Single replacements in a nanobody directed at a DUF2188 domain-containing protein

The target was a small DUF2188 domain-containing protein from Mycobacteriaceae, and the sequence used may represent one domain of it. The site comprised its N-terminal segment, a hydrophobic helical face near the C terminus, and neighbouring strands and loops. All structures and binding effects described here were computed from modelled complexes, not measured.

Target sequence: MSRPDINAGAWYLRARPDGSWDVCEPTTGEAYARVTGDPETGELRVSGDPIAGEAGAEAVRRFLRQFVP

Starting nanobody: QVQLVESGGGSVQAGGSLRLSCAASGQTSSITVMGWFRQAPGKEREGVAALITGSGVAYYADSVKGRFTVSLDNAKNTVYLQMNSLKPEDTALYYCAARDLSSLNVDGKGGKTYWGQGTQVTVSA

Modelled complex:
């Protein structure tokens, strides 16, 4: 099974080997934040730039919600 | 083509535990999300728990948070649902589902969802 990147339009979430994502500016590829999940609780933690981090966490939530509408 | 085979359903008393399994086979390399839905009699089907494969990121319905845990064994292509502290309201037909997304967009374009046949969970008072 794959470890997906997520295209969130204004941001690109690049999957990391540890299961987190870097929240990247899509034209430069520069990472501004990181999103990490807790598989037991479903909580998302963000680090780095708080605006980019929250946008990244929301993109992850929307990706999952398309599966479970 | 992906096939999903559920197992582990059954009857338990309230407060008990069950572990559901869903083995995926076929063209599983492009699966990006796996999870569990349930449908109780007279109710609409609802999402219970799901995870993005390879990431450890999971979603839980509010009604099961703290009691249920979804996990994935990548080597076996198998998703599990550990159900603890079961309540009579957890009684339902539980379905495994897998999402095949050839492009990874939040708008879900190009995806296909595969469903298992369901496994019954009955929790008696």
């Amino acid at each position: 099974m794959s470890r997906p990147d997520i295209n969130a339009g204004a941001w690109y979430l690049r999957a990391r080997p540890d299961g987190s994502w870097d929240v990247c500016e899509p034209t430069t590829g520069e990472a501004y934040a990181r999103v990490t999940g807790d598989p037991e609780t479903g909580e998302l933690r963000v680090s780095g730039d708080p605006i980019a981090g929250e946008a990244g966490a929301e993109a992850v939530r929307r990706f999952l919600r398309q599966f479970v509408p | 083509q992906v096939q999903l085979v559920e197992s582990g359903g059954g009857s338990v008393q309230a407060g008990g535990s069950l572990r559901l399994s869903c083995a995926a086979s076929g063209q599983t390399s492009s699966i990006t999300v796996m999870g569990w839905f349930r449908q109780a009699p007279g109710k609409e089907r609802e999402g219970v728990a799901a995870l993005i494969t390879g990431s450890g990121v999971a979603y839980y319905a509010d009604s099961v948070k703290g009691r249920f845990t979804v996990s994935l064994d990548n080597a076996k292509n198998t998703v599990y649902l550990q159900m603890n502290s079961l309540k009579p309201e957890d009684t339902a037909l539980y379905y495994c589902a897998a999402r095949d997304l050839s492009s990874l967009n939040v708008d879900g374009k190009g995806g296909k969802t595969y469903w298992g046949q369901g496994t019954q969970v009955t929790v008696s008072a």

Residues were numbered sequentially along each chain, without an antibody numbering scheme. In the starting model, the nanobody's CDR1 lay along target Met1, Ser2 and Pro4 and reached the helix at Phe63 and Phe67. CDR2 covered target Trp21, Leu44 and Leu64, while CDR3 met Asn7, Ala8 and the helix. Every replacement was made in the nanobody. Each mutant was compared with the reference, the best design up to that point, which changed only where stated.

1. Y59F, in CDR2, lowered predicted affinity. Nanobody Tyr59 had packed against target Leu64 and Val68, whereas the mutant could not be placed confidently on the target. Phenylalanine keeps the ring and lacks only the hydroxyl, so that group may have mattered, although the contacts did not show how.

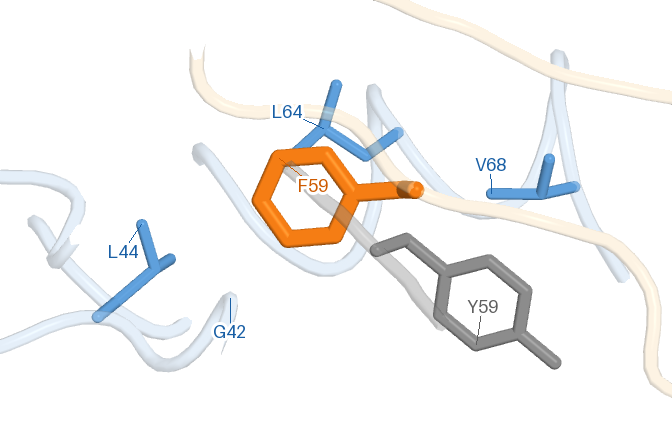
Y59F is shown with target Gly42, Leu44, Leu64 and Val68, with the old side chain in gray, the new one in orange and target residues in blue. Here and below, any dashes link polar atoms that lie close in one sampled model; only those that persist from model to model count as bonds in the text.

2. With G108N, in CDR3, predicted affinity rose sharply. The backbone of Gly108 had formed a hydrogen bond to target Gln66, while Asn108 made no persistent target contact. Nearby, however, nanobody Val106 gained packing against target Ile6 and Arg62 and a backbone-to-backbone hydrogen bond with Asn7. Asparagine is less flexible than glycine and may have favoured a loop shape that seated Val106 better. This mutant became the reference.

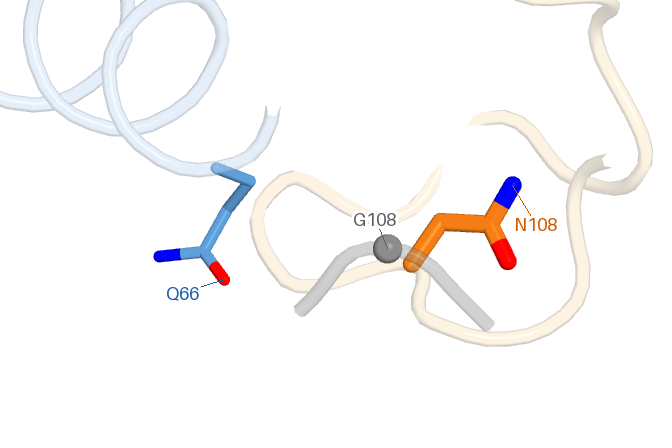
G108N is shown beside target Gln66.

3. T28R, in CDR1, was expected to hurt binding considerably. Thr28 had only grazed target Met1 and Ser2, and Arg28 packed against Met1. Nanobody Leu101 also gained contact with target Phe63, but nanobody Ser29 lost its backbone pairing with target Ser2, and Val106 lost contact with target Ala8. The long, charged side chain may have shifted the fit along the target's N-terminal segment.

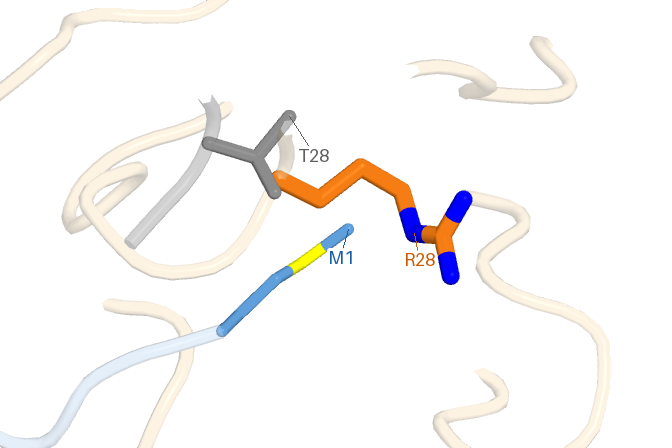
T28R is shown next to target Met1.

4. Predicted affinity fell with V106T, in CDR3. Val106 had packed against target Ile6, Ala8, Ala59, Arg62 and Phe63 and paired its backbone with Asn7. Thr106 kept only the Arg62 packing and formed a backbone hydrogen bond to Gln66. Nanobody Leu104 also lost contact with target Asp5, and the salt bridge from nanobody Asp107 to target Arg62 disappeared. Threonine resembles valine in shape, so its hydroxyl was probably ill suited to this largely nonpolar pocket.

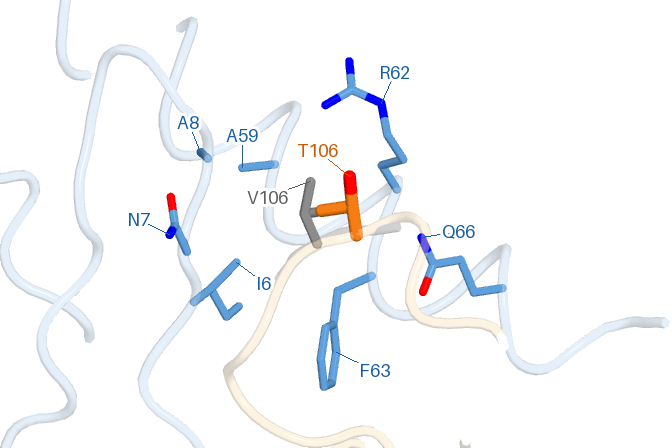
V106T is shown among target Ile6, Asn7, Ala8, Ala59, Arg62, Phe63 and Gln66.

5. M34F, in CDR1, caused a large drop in predicted affinity. Nanobody Met34 had rested against target Met1, and with phenylalanine no reliable binding arrangement emerged. A rigid ring may not have fitted the space occupied by the flexible methionine, but there were no new contacts with which to check this.

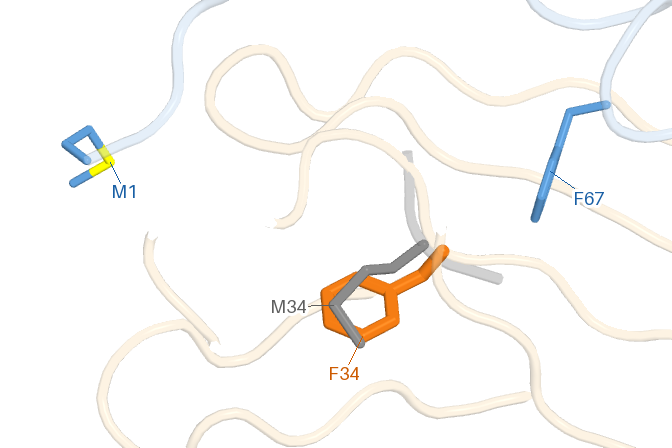
M34F is shown with target Met1 and Phe67.

6. The CDR1 replacement I31L was expected to hurt binding. Like Ile31, Leu31 packed against target Met1 and paired its backbone with that of Ser2, but a further backbone hydrogen bond to Ser2 was lost. Isoleucine branches at the β-carbon, which favours an extended backbone, and leucine may have held that geometry less well.

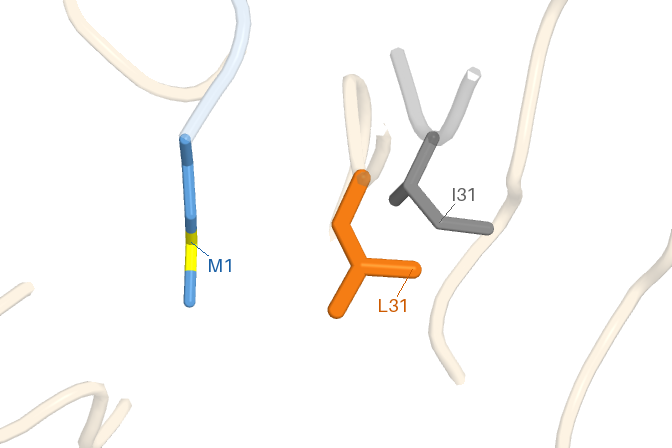
I31L is shown beside target Met1.

7. For A50L, in CDR2, predicted affinity fell steeply. Leu50 packed against target Phe67, as Ala50 had, and reached no new partner. Elsewhere, nanobody Leu101 and Leu104 gained contact with target Phe63 and Pro4, respectively, and a backbone hydrogen bond to target Ser2 passed from nanobody Ile31 to Ser29. These shifts did not readily explain so large a loss, though the extra bulk may have crowded Phe67.

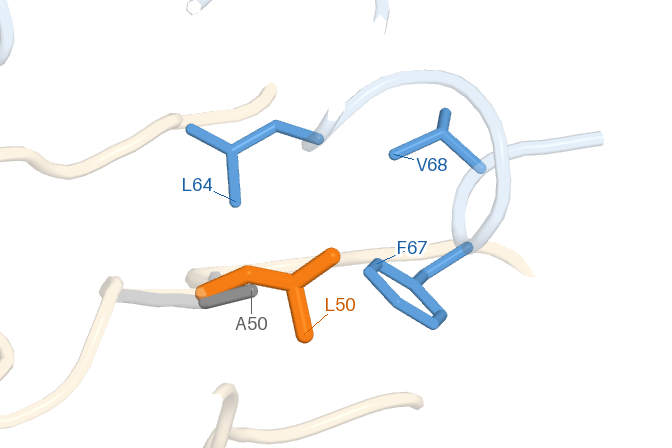
A50L is shown with target Leu64, Phe67 and Val68.

8. V106A reduced predicted affinity. Ala106 preserved the backbone pairing with target Asn7 but lost all of valine's packing against Ile6, Ala8, Ala59, Arg62 and Phe63. Nanobody Leu101 gained contact with target Phe63, and Ser29 again took over a hydrogen bond to target Ser2 from Ile31. Together with the threonine mutant, this suggested that the pocket needed a side chain both nonpolar and large enough to fill it.

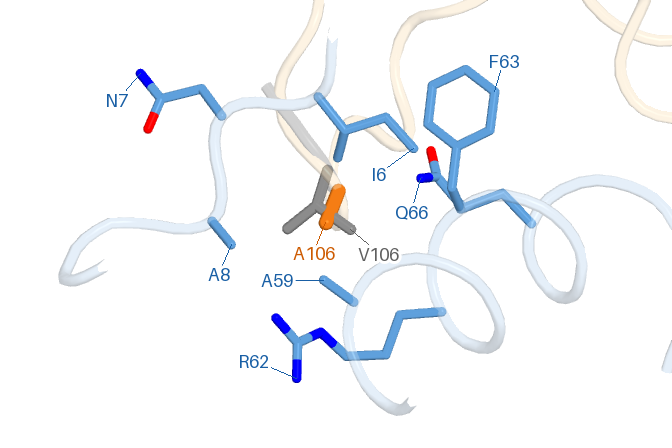
V106A is shown amid target Ile6, Asn7, Ala8, Ala59, Arg62, Phe63 and Gln66.

9. T32W, in CDR1, was expected to hurt binding severely. Thr32 had sat against target Pro4 and Phe63, and the mutant yielded no trustworthy model of the complex. Tryptophan was probably too large for the space between the target's N-terminal segment and its helix.

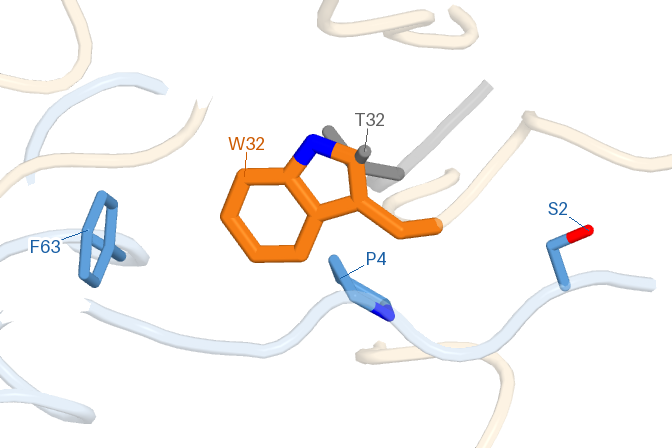
T32W is shown with target Ser2, Pro4 and Phe63.

10. V33H, in CDR1, raised predicted affinity substantially. Val33 had packed against target Phe63 and Phe67. His33 retained those contacts, extended to Leu64 and formed a hydrogen bond to the backbone of Phe63, while nanobody Leu101 also came to rest on Phe63. The imidazole ring probably suited this face because it could pack among hydrophobic side chains and also satisfy a polar backbone group. The mutant, carrying G108N and V33H, became the reference.

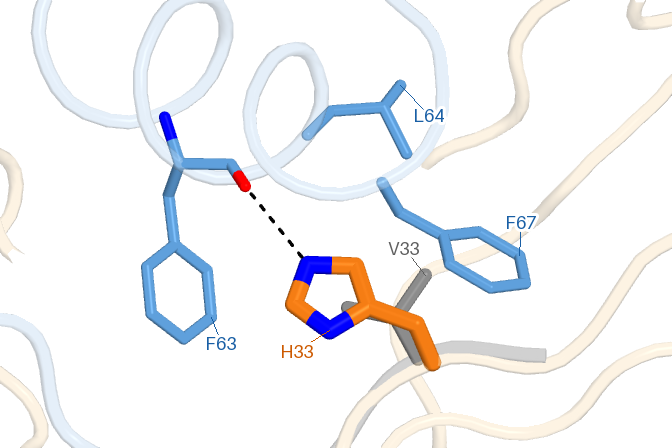
V33H is shown against target Phe63, Leu64 and Phe67.

11. G56M, in CDR2, was expected to help binding. Gly56 had made only marginal contact with target Gly19, Gly37, Asp38 and Pro39. Met56 packed against Gly19, Gly37 and Pro39 and formed a backbone-to-backbone hydrogen bond with Gly19. Because the target's glycines have no side chains, they likely left room for a flexible nonpolar chain to lie along the surface. G56M was carried forward with the earlier gains in a new reference.

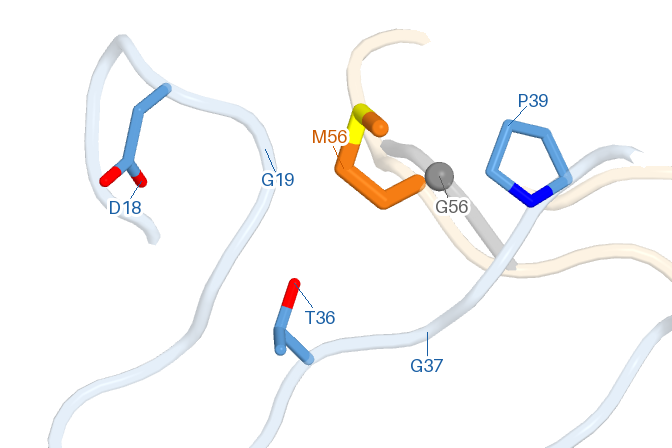
G56M is shown with target Asp18, Gly19, Thr36, Gly37 and Pro39.

12. I31V left predicted affinity essentially unchanged. Val31 reproduced the packing of Ile31 against target Met1 and all of its hydrogen bonding to Ser2. Valine is β-branched and leucine is not, so the results at this position suggested that branching mattered more than size. The reference kept Ile31.

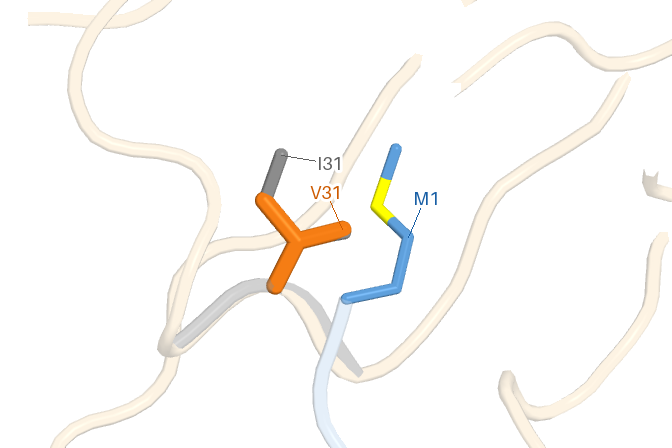
I31V is shown next to target Met1.

13. Predicted affinity fell markedly with G54Q, in CDR2. Gly54 had lightly brushed target Ser2, Arg3 and Gly19. Gln54 packed against Met1 and Arg3 and formed a hydrogen bond to the Met1 backbone. However, nanobody Ile31 lost its hydrogen bonding to target Ser2, and nanobody Ser55 lost contact with target Gly19. The added side chain may have drawn the target's N terminus away from CDR1, at a cost greater than its own contacts repaid.

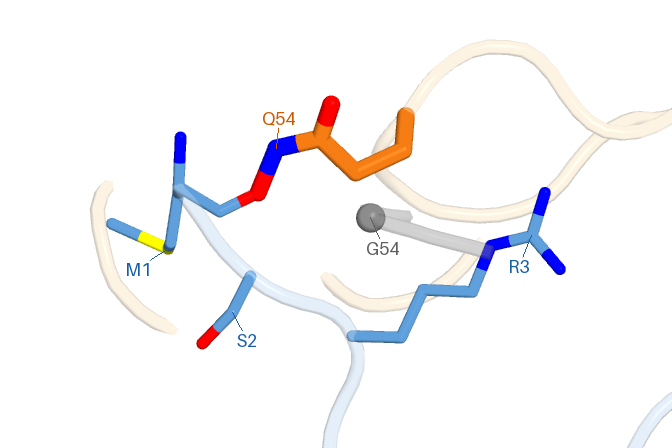
G54Q is shown with target Met1, Ser2 and Arg3.

14. A50I was expected to hurt binding badly. Whereas Ala50 had packed against target Phe67, the isoleucine mutant could not be positioned with confidence. Both larger aliphatic residues tried here had therefore fared poorly, pointing to limited room beside Phe67.

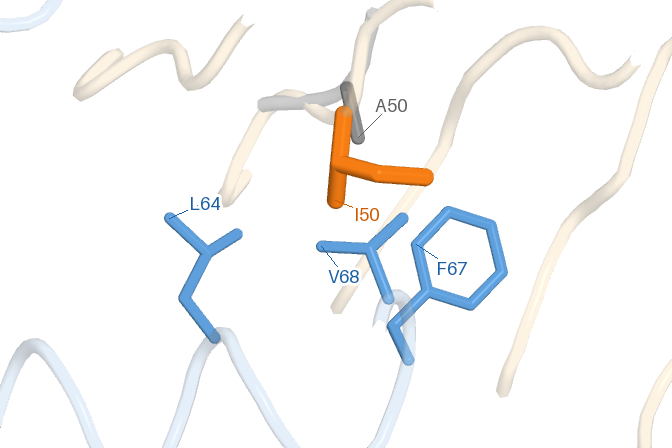
A50I is shown overlaid on the pose of the reference, with target Leu64, Phe67 and Val68.

15. G35Q, in CDR1, produced a steep fall in predicted affinity. Gly35 had been at the edge of contact with target Phe67, and no dependable complex was obtained with glutamine. A long polar side chain may have obstructed the approach of the phenyl ring, though this could not be confirmed from contacts.

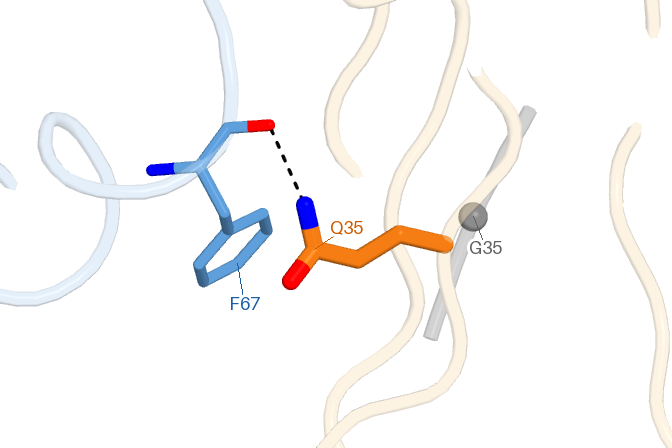
G35Q is shown beside target Phe67.

16. With V57W, in CDR2, predicted affinity declined. Val57 had packed against target Trp21, Leu44, Val60 and Leu64. Trp57 lost Trp21 but kept the others, added Gly37, Gly42 and Arg61, and formed a hydrogen bond to the Gly42 backbone. Meanwhile, nanobody Ser55 and Met56 lost contact with target Gly19 and Gly37, respectively. The bulky indole apparently gained its wider reach by displacing the neighbouring part of CDR2.

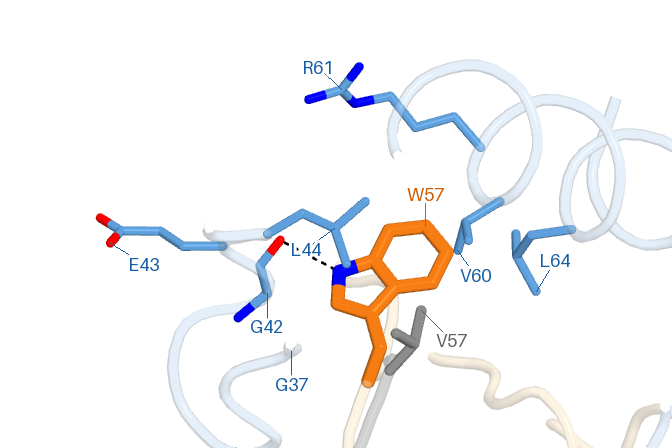
V57W is shown among target Gly37, Gly42, Glu43, Leu44, Val60, Arg61 and Leu64.

The best design overall was mutant 11, which combined G108N, V33H and G56M. Its predicted affinity was far higher than that of the starting nanobody, and its interface was modelled with confidence.

Final nanobody: QVQLVESGGGSVQAGGSLRLSCAASGQTSSITHMGWFRQAPGKEREGVAALITGSMVAYYADSVKGRFTVSLDNAKNTVYLQMNSLKPEDTALYYCAARDLSSLNVDNKGGKTYWGQGTQVTVSA

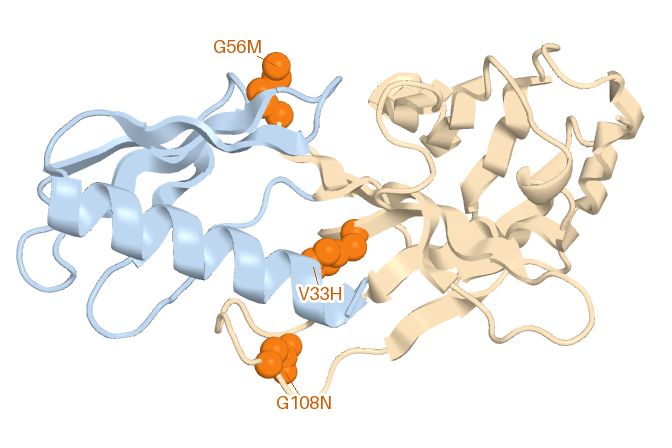
The whole final complex is shown with the target in pale blue, the nanobody in pale orange and the side chains that differ from the start as orange spheres.

Taken together, the predictions favoured a binder that covered the target's hydrophobic helix while hydrogen bonding to the backbone of its N-terminal segment. At the helix, they favoured histidine at nanobody position 33 to pack and hydrogen bond at target Phe63, tyrosine at 59 against Leu64 and Val68, and small residues at 35 and 50 beside Phe67. At the target's N terminus, they favoured β-branched isoleucine or valine at position 31, with Thr32, Met34 and Gly54 retained. In CDR2, methionine at 56 suited the surface formed by target Gly19, Gly37 and Pro39, and compact valine at 57 suited Trp21 and Leu44. In CDR3, nonpolar Val106 filled the pocket between the N-terminal segment and the helix, apparently aided by asparagine at 108. The predictions disfavoured the bulkier residues tried at positions 28, 32, 34, 35, 50, 54 and 57, a smaller or polar residue at 106, and new contacts gained at the expense of backbone pairing with target Ser2.